Shaping a nanobody to a GIY-YIG domain-containing protein

A protein surface that mixes oily and polar side chains poses a chemical problem. Covering the oily groups releases water and favors association, but covering a polar group costs energy unless it finds a new partner. The site considered here, on a GIY-YIG domain-containing protein from the Terrabacteria group, is such a mixture, set mostly on helices. The binder is a nanobody, a single antibody domain with three recognition loops, CDR1 to CDR3. Every structure and outcome here is computed, with no binding measurement behind it.

Target sequence: MNTVLHYVYIVRCVDDTLYTGYATDVARRVATHNAGKGARYTRARLPVELLASWEFATKNEALRIEYALKRWSRRQKLLLIETPTLITLLTAPQANEVE

Starting nanobody: EVQLVESGGGLVQPGGSLRLSCAASGRTDTVLQMAWFRQAPGQEREFVAGILIVFGIRLYADSVRGRFTNSRDNSKNTLYLQMNSLRAEDTAVYYCAALKRLVVDLSEILGGVDYWGQGTLVTVSS

Predicted complex (target, then binder):
């Protein structure tokens, strides 16, 4: 049984902005960005540096988390990078109430 | 550095309601999480409700979920606890707490508290 793992990652761009993405191989995706073959946003802001990544068992979960993280502010993303277990705020909704 | 002042405690009948306030002052920009704890005689302080300030996410102990609601007024640096459907077992001294770090595991929040208020007494009795 071949197991494909799914990742959500955050990179820092040259202008100090943050970019959130999805990949099955984060190192290769970051290299694709830095070769100028990634997203339009990052192509204008090279080089990029990987700050954090998270692993998920299913593509659907990873894509849902990526979508949610893209809506987070820079401050929220930096807090998440500092404390990676905060990702559970997005993966375990029954224990939390969001206003 | 951070001072917390609770108010709003008092005597109330079972089924009644109270609203607690916690005014924060000082270097409140360093506070990432605030919480309410309570302590009944002979018991240890227990977590009641909390808020992860930057995320606006509220946390509740199972014993108060659905009856208590916390909220925060950012403009006044004030945390509120609305307590409805009060029961005798809710009788306790209620404490406001502030944390300079985020703690999502409810069992670990107590150990992460950096600042405590003086407490306000809530008595639920006929």
């Amino acid at each position: 049984m071949n197991t494909v793992l799914h990742y959500v990652y955050i990179v820092r761009c040259v202008d100090d902005t943050l970019y959130t993405g999805y990949a099955t191989d984060v190192a290769r995706r970051v290299a694709t960005h830095n070769a100028g073959k990634g997203a339009r946003y990052t192509r204008a802001r090279l080089p990029v540096e990987l700050l954090a990544s998270w692993e998920f068992a299913t593509k659907n979960e990873a894509l849902r988390i990526e979508y949610a993280l893209k809506r987070w502010s820079r401050r929220q993303k930096l807090l998440l990078i500092e404390t990676p277990t905060l990702i559970t705020l997005l993966t375990a909704p029954q224990a939390n109430e969001v206003e | 550095e951070v001072q917390l002042v609770e108010s709003g405690g008092g005597l109330v009948q079972p089924g009644g309601s109270l609203r607690l306030s916690c005014a924060a002052s000082g270097r409140t920009d360093t506070v990432l999480q605030m919480a309410w704890f309570r302590q009944a005689p002979g018991q240890e302080r227990e977590f009641v409700a909390g808020i992860l300030i930057v995320f606006g996410i509220r946390l509740y102990a199972d014993s108060v979920r659905g009856r208590f609601t916390n909220s925060r007024d950012n403009s006044k640096n004030t945390l509120y606890l609305q307590m409805n459907s009060l029961r005798a077992e809710d009788t306790a001294v209620y404490y406001c707490a502030a944390l300079k770090r985020l703690v999502v595991d409810l069992s670990e929040i107590l150990g992460g508290v950096d600042y405590w208020g003086q407490g306000t007494l809530v008595t639920v009795s006929s």

Numbering runs sequentially along each chain and follows no antibody scheme. Residues cited from 72 to 99 are the target's; all others, and all substitutions, are the binder's. Each design is made from and compared with the incumbent, the best design so far. The first incumbent is the starting nanobody, which has no reliable predicted placement on the target.

The first design combines Q33R in CDR1 with R58P in CDR2, and predicted binding is reduced. One arginine is added and another gives way to a rigid proline, but neither version docks convincingly, so contacts offer no explanation.

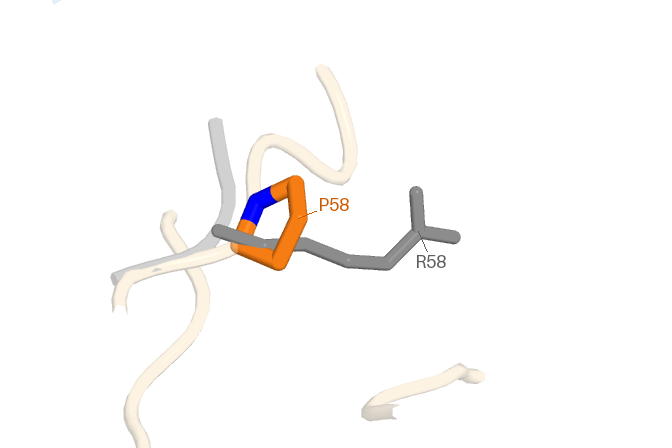
R58P, with the old binder laid onto the new pose and no target residue near enough to draw; close-ups show old side chains in gray, new ones in orange and target residues in blue. Here and below, any dashes link polar atoms that lie close in one sampled model; some don't hold up in repeat predictions, and the text doesn't count them.

With L52M in CDR2, the nanobody is predicted to bind more tightly. A credible pose appears, with Met52 resting against the target's Leu86 and Leu89. Methionine is oily like leucine but unbranched, which may help it settle between them here. This design becomes the incumbent.

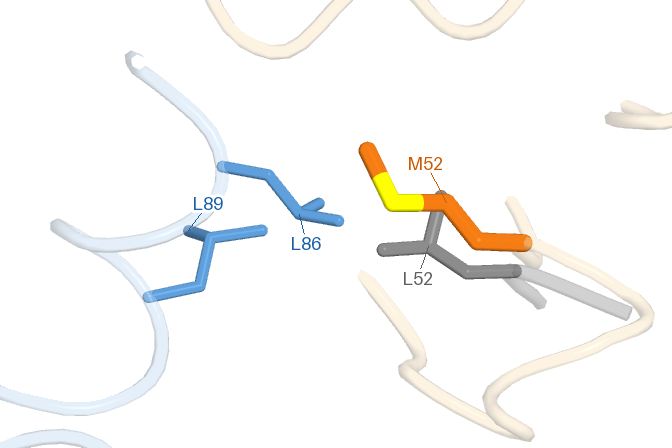
L52M beside target Leu86 and Leu89.

L102P, in CDR3, scores below the incumbent. Leu102 only grazes the target's Leu79, Thr83 and Leu86, whereas Pro102 packs against Leu86. Binder Leu32 gains packing on Leu79 and Phe55 on Leu89, but Met52 loses Leu86. New contacts evidently need not add up to a better interface.

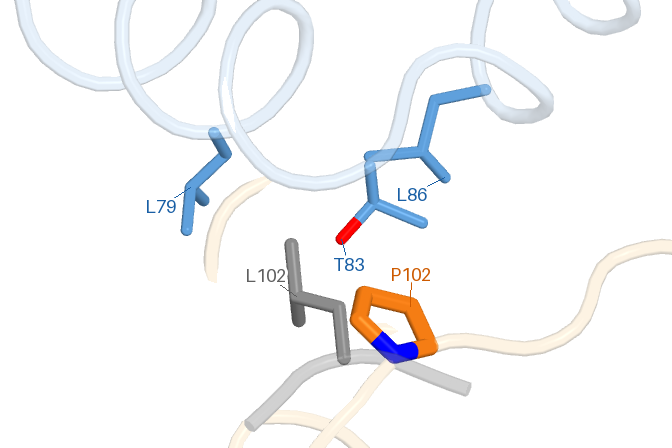
L102P with target Leu79, Thr83 and Leu86.

M52W is predicted to bind much worse. Methionine's packing on the target's Leu86 and Leu89 gives way to an uncertain pose. Tryptophan is also hydrophobic, so its broad, rigid ring is the likelier difficulty.

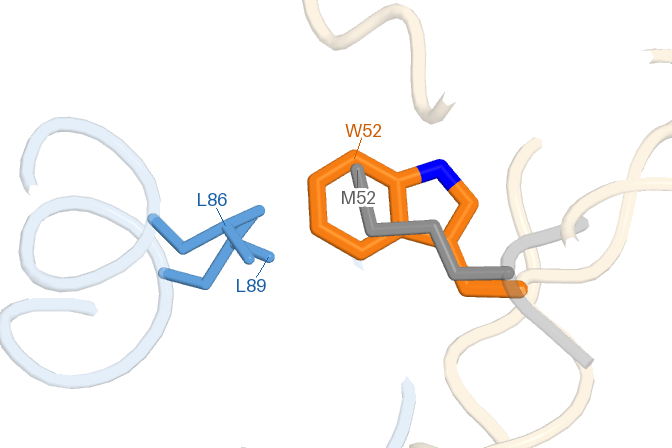
M52W next to target Leu86 and Leu89.

Predicted binding falls sharply with L59A in CDR2. Leu59 merely brushes the target's Leu89, yet cutting it back to a methyl group leaves no dependable placement. So light a contact hardly explains the loss; the leucine may also support its own loop.

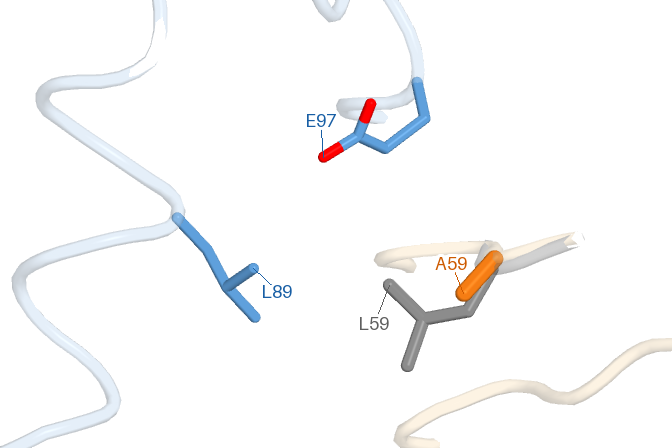
L59A laid onto the earlier pose, with target Leu89 and Glu97.

Pairing F55R in CDR2 with L102M gives a design that scores far below the incumbent. Phe55 lies against the target's Trp72, Gln76, Leu79 and Leu86, while Leu102 makes only glancing contact. The variant has no settled pose. A charge in that largely oily setting is a plausible cause, but the two substitutions cannot be separated.

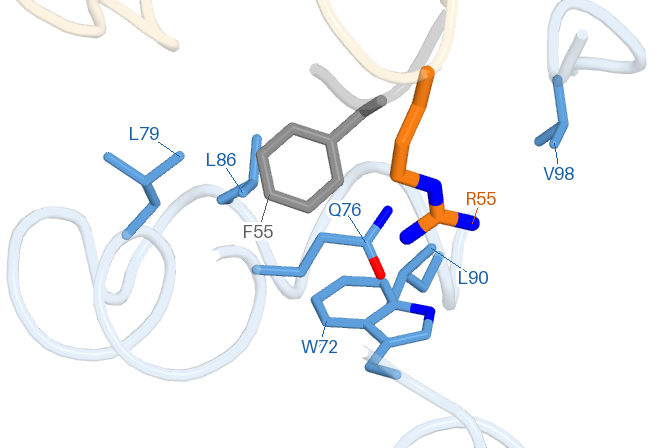
F55R laid onto the earlier pose, with target residues including Trp72, Gln76, Leu79 and Leu86.

L32Y, in CDR1, is predicted to bind far more weakly. Leu32 lightly touches the target's Arg75 and Leu79, and with tyrosine the docking becomes unreliable. This spot may not accommodate a larger, more polar side chain.

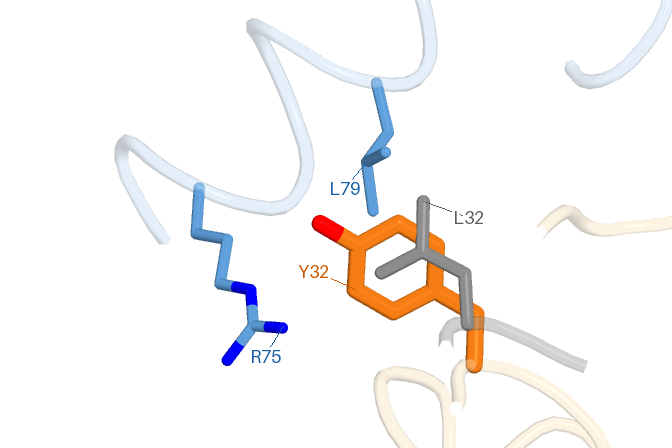
L32Y near target Arg75 and Leu79.

V54L together with F55R greatly reduces predicted binding. In the incumbent, Val54 of CDR2 packs on the target's Arg75 and Leu79 and makes a backbone hydrogen bond to Gln76, beside the contacts of Phe55. No trustworthy pose remains. Both designs containing Arg55 fare badly, which casts suspicion on it without isolating it.

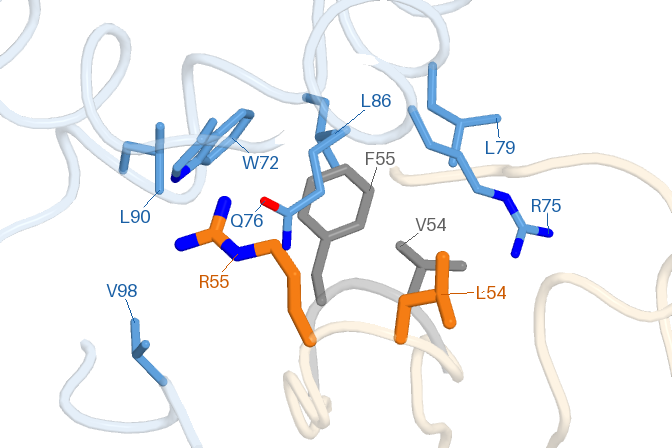
V54L and F55R laid onto the earlier pose, with target residues including Trp72, Arg75, Gln76, Leu79 and Leu86.

L102F is inferior by the score. Leucine's light touch on the target's Leu79, Thr83 and Leu86 might suggest room to fill, but the aromatic ring leaves the placement in doubt. A loose contact does not necessarily mark a cavity.

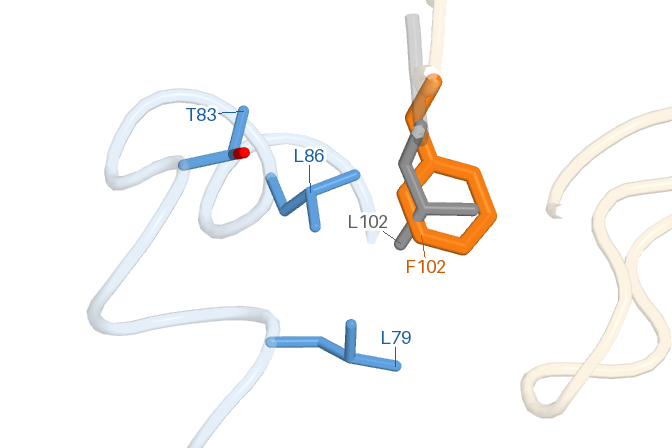
L102F with target Leu79, Thr83 and Leu86.

Combining L32E with V104I in CDR3 makes predicted binding much worse. Leu32 sits lightly by the target's Arg75 and Leu79, and Val104 packs on Leu86 and Leu89; the variant finds no convincing pose. Either a charge near Leu79 or extra bulk at position 104 could be responsible.

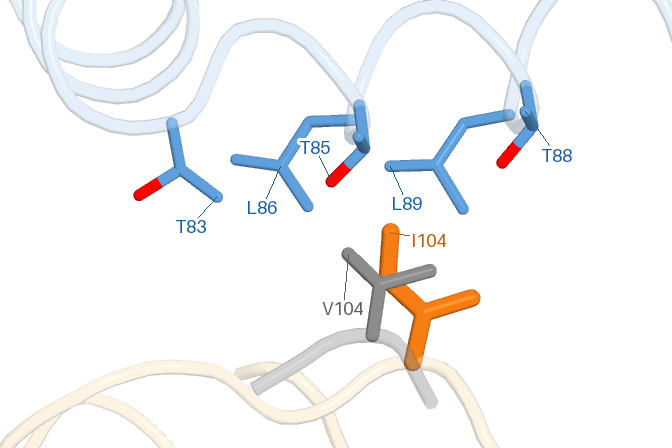
V104I among target Thr83, Thr85, Leu86, Thr88 and Leu89.

With V54D, predicted binding is greatly improved. Asp54 keeps valine's packing on the target's Arg75 and Leu79 and the backbone hydrogen bond to Gln76, and adds a salt bridge to Arg75. Its short side chain apparently supplies an opposite charge without disturbing the fit. The design with Met52 and Asp54 is now the incumbent.

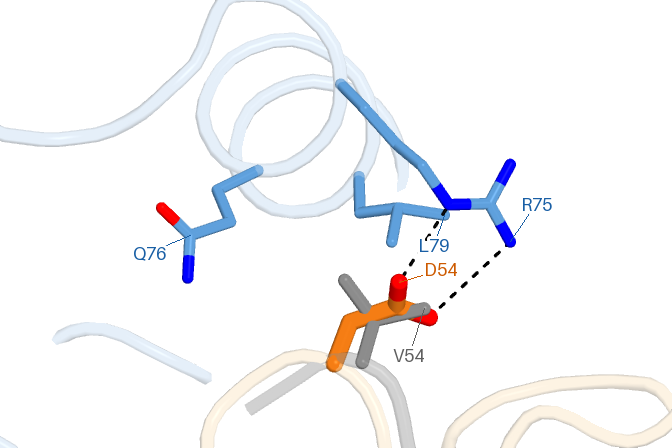
V54D with target Arg75, Gln76 and Leu79.

M52L with L106V in CDR3 leaves predicted binding essentially unchanged. Leu52 retains the target's Leu89 but loses Leu86, and position 106 has no steady contact either way. Binder Gly56 gains a backbone-to-backbone hydrogen bond with target Glu99. Leucine thus seems tolerable at 52 in this setting, though the incumbent stays.

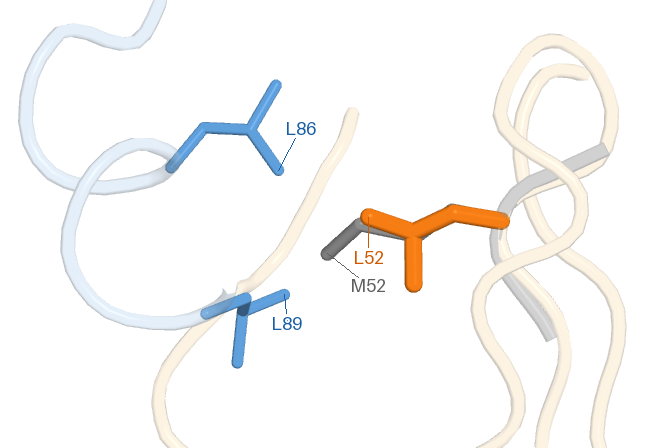
M52L beside target Leu86 and Leu89.

F55W scores far below the incumbent. Phenylalanine's packing on the target's Trp72, Gln76, Leu79 and Leu86 is replaced by an unreliable pose. Since this substitution stands alone, it suggests that aromatic character is not enough and that ring size and shape matter.

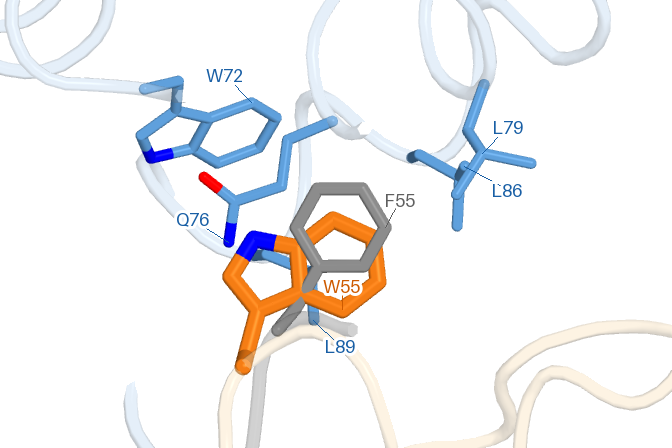
F55W amid target Trp72, Gln76, Leu79, Leu86 and Leu89.

The design carrying D54R and F55I is predicted to bind much more weakly, and it has no credible placement. An arginine replaces the salt-bridge partner of the target's Arg75, inviting repulsion, while isoleucine removes the flat ring lying against Trp72 and its neighbors. Either could account for the result.

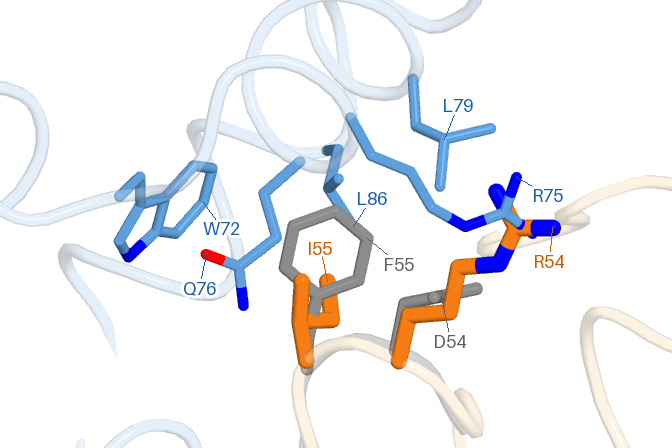
D54R and F55I laid onto the earlier pose, with target Trp72, Arg75, Gln76, Leu79 and Leu86.

L106V on its own reduces predicted binding. Neither side chain steadily touches the target, and the changes elsewhere are gains: Gly56 forms the backbone hydrogen bond with target Glu99, and Leu59 packs on target Asn96. The contacts do not explain the decline.

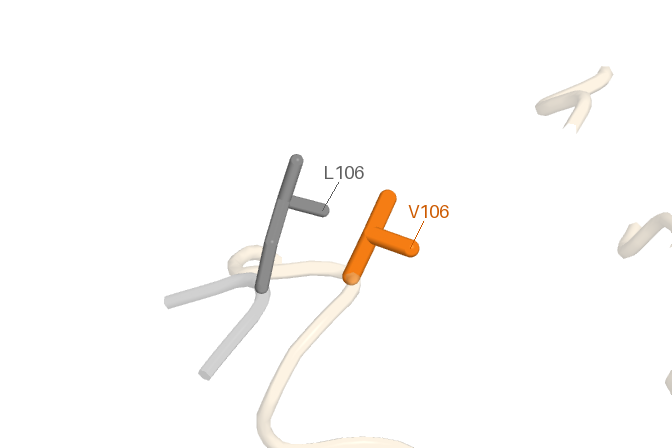
L106V, with no target residue close enough to draw.

L102V is predicted to bind far worse. Val102 packs on the target's Leu86 where leucine only skims the surface, but Met52 loses Leu86 and Val104 loses Thr85. As with proline, closer contact here comes with losses elsewhere, so leucine may best suit the surrounding arrangement.

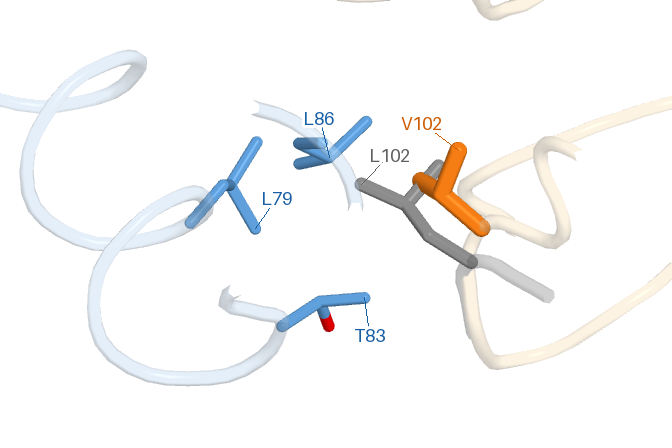
L102V with target Leu79, Thr83 and Leu86.

M34Q in CDR1 with I51Y in CDR2 is superior by the score. Neither position steadily contacts the target before or after, and Val104 loses its packing on target Thr85. An indirect effect on loop shape is possible, but the contacts give no reason and neither substitution can be credited alone. Both join the incumbent.

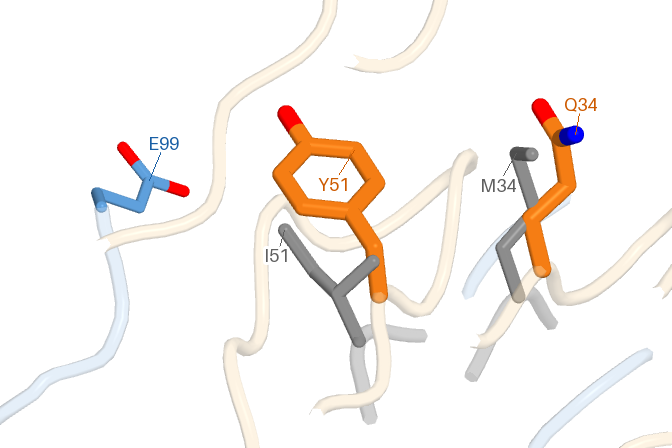
M34Q and I51Y, with target Glu99.

D54S with V104L sharply reduces predicted binding, and the pose becomes uncertain. Serine cannot supply the charge that pairs with the target's Arg75, and leucine is bulkier than the valine fitted against Leu86 and Leu89. Their separate contributions are unknown.

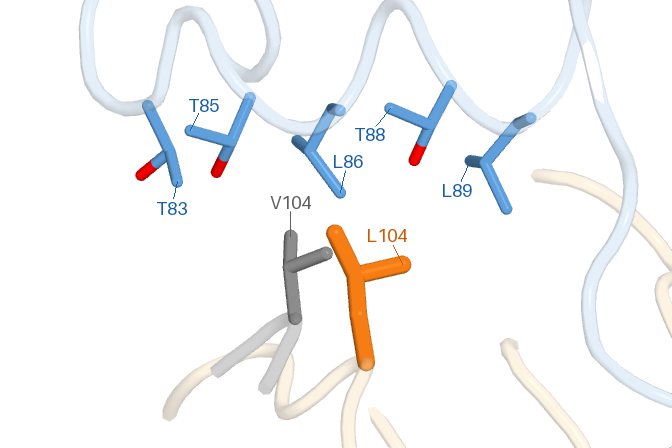
V104L among target Thr83, Thr85, Leu86, Thr88 and Leu89.

D54V scores far below the incumbent. Valine preserves the packing on the target's Arg75 and Leu79 and the backbone hydrogen bond to Gln76, but the salt bridge is gone. Leu102 gains packing on Leu79 and Leu86, while Leu32 loses Leu79 and Val104 loses Leu89. This reversal supports the inference that the negative charge is what makes Asp54 valuable.

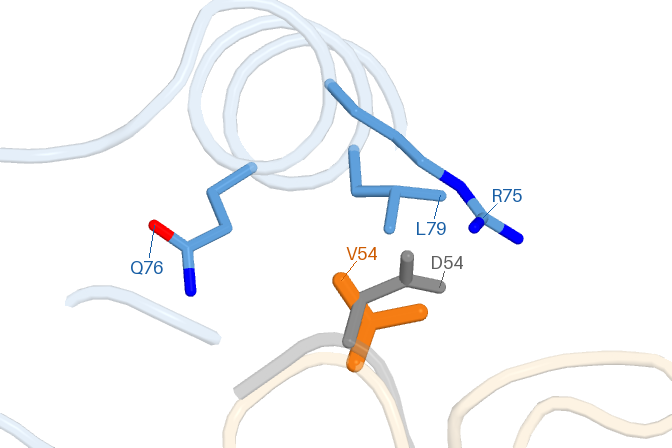
D54V with target Arg75, Gln76 and Leu79.

The best design overall carries M34Q, I51Y, L52M and V54D. It is predicted to bind far better than the starting nanobody, with moderate confidence in the modelled interface.

Final nanobody: EVQLVESGGGLVQPGGSLRLSCAASGRTDTVLQQAWFRQAPGQEREFVAGYMIDFGIRLYADSVRGRFTNSRDNSKNTLYLQMNSLRAEDTAVYYCAALKRLVVDLSEILGGVDYWGQGTLVTVSS

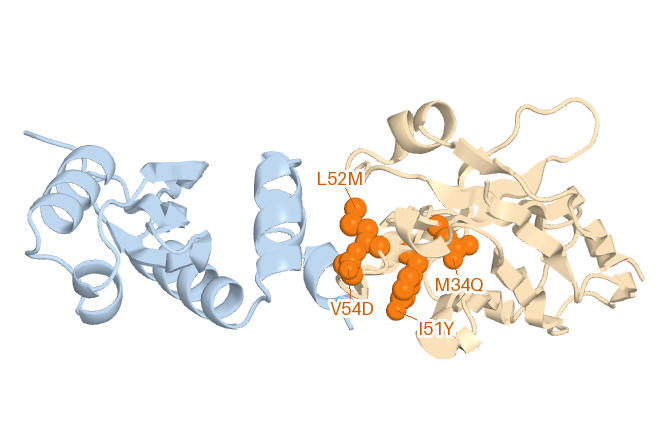
The whole final complex, with the target pale blue, the binder pale orange and side chains that differ from the start as orange spheres.

The predictions favor a closely fitted hydrophobic surface, supplied mostly by CDR2, with one well-placed negative charge. Aspartate at binder position 54 pairs with target Arg75, packs on Leu79 and keeps a backbone hydrogen bond to Gln76. Phenylalanine at 55 covers Trp72, Gln76, Leu79 and Leu86. Methionine at 52 and valine at 104 meet Leu86 and Leu89, although leucine at 52 can serve in some settings. Ile57 and Leu59 also cover Leu89, and Leu32 rests on Leu79.

The predictions disfavor larger aromatic side chains at 32, 52, 55 and 102, trimming Leu59, Leu102 or Leu106, and giving up the charge at 54. Arginine at 55 and larger side chains at 104 also look unfavorable, but appear only in paired substitutions. Gln34 and Tyr51 are favored as a pair, for reasons the contacts leave open.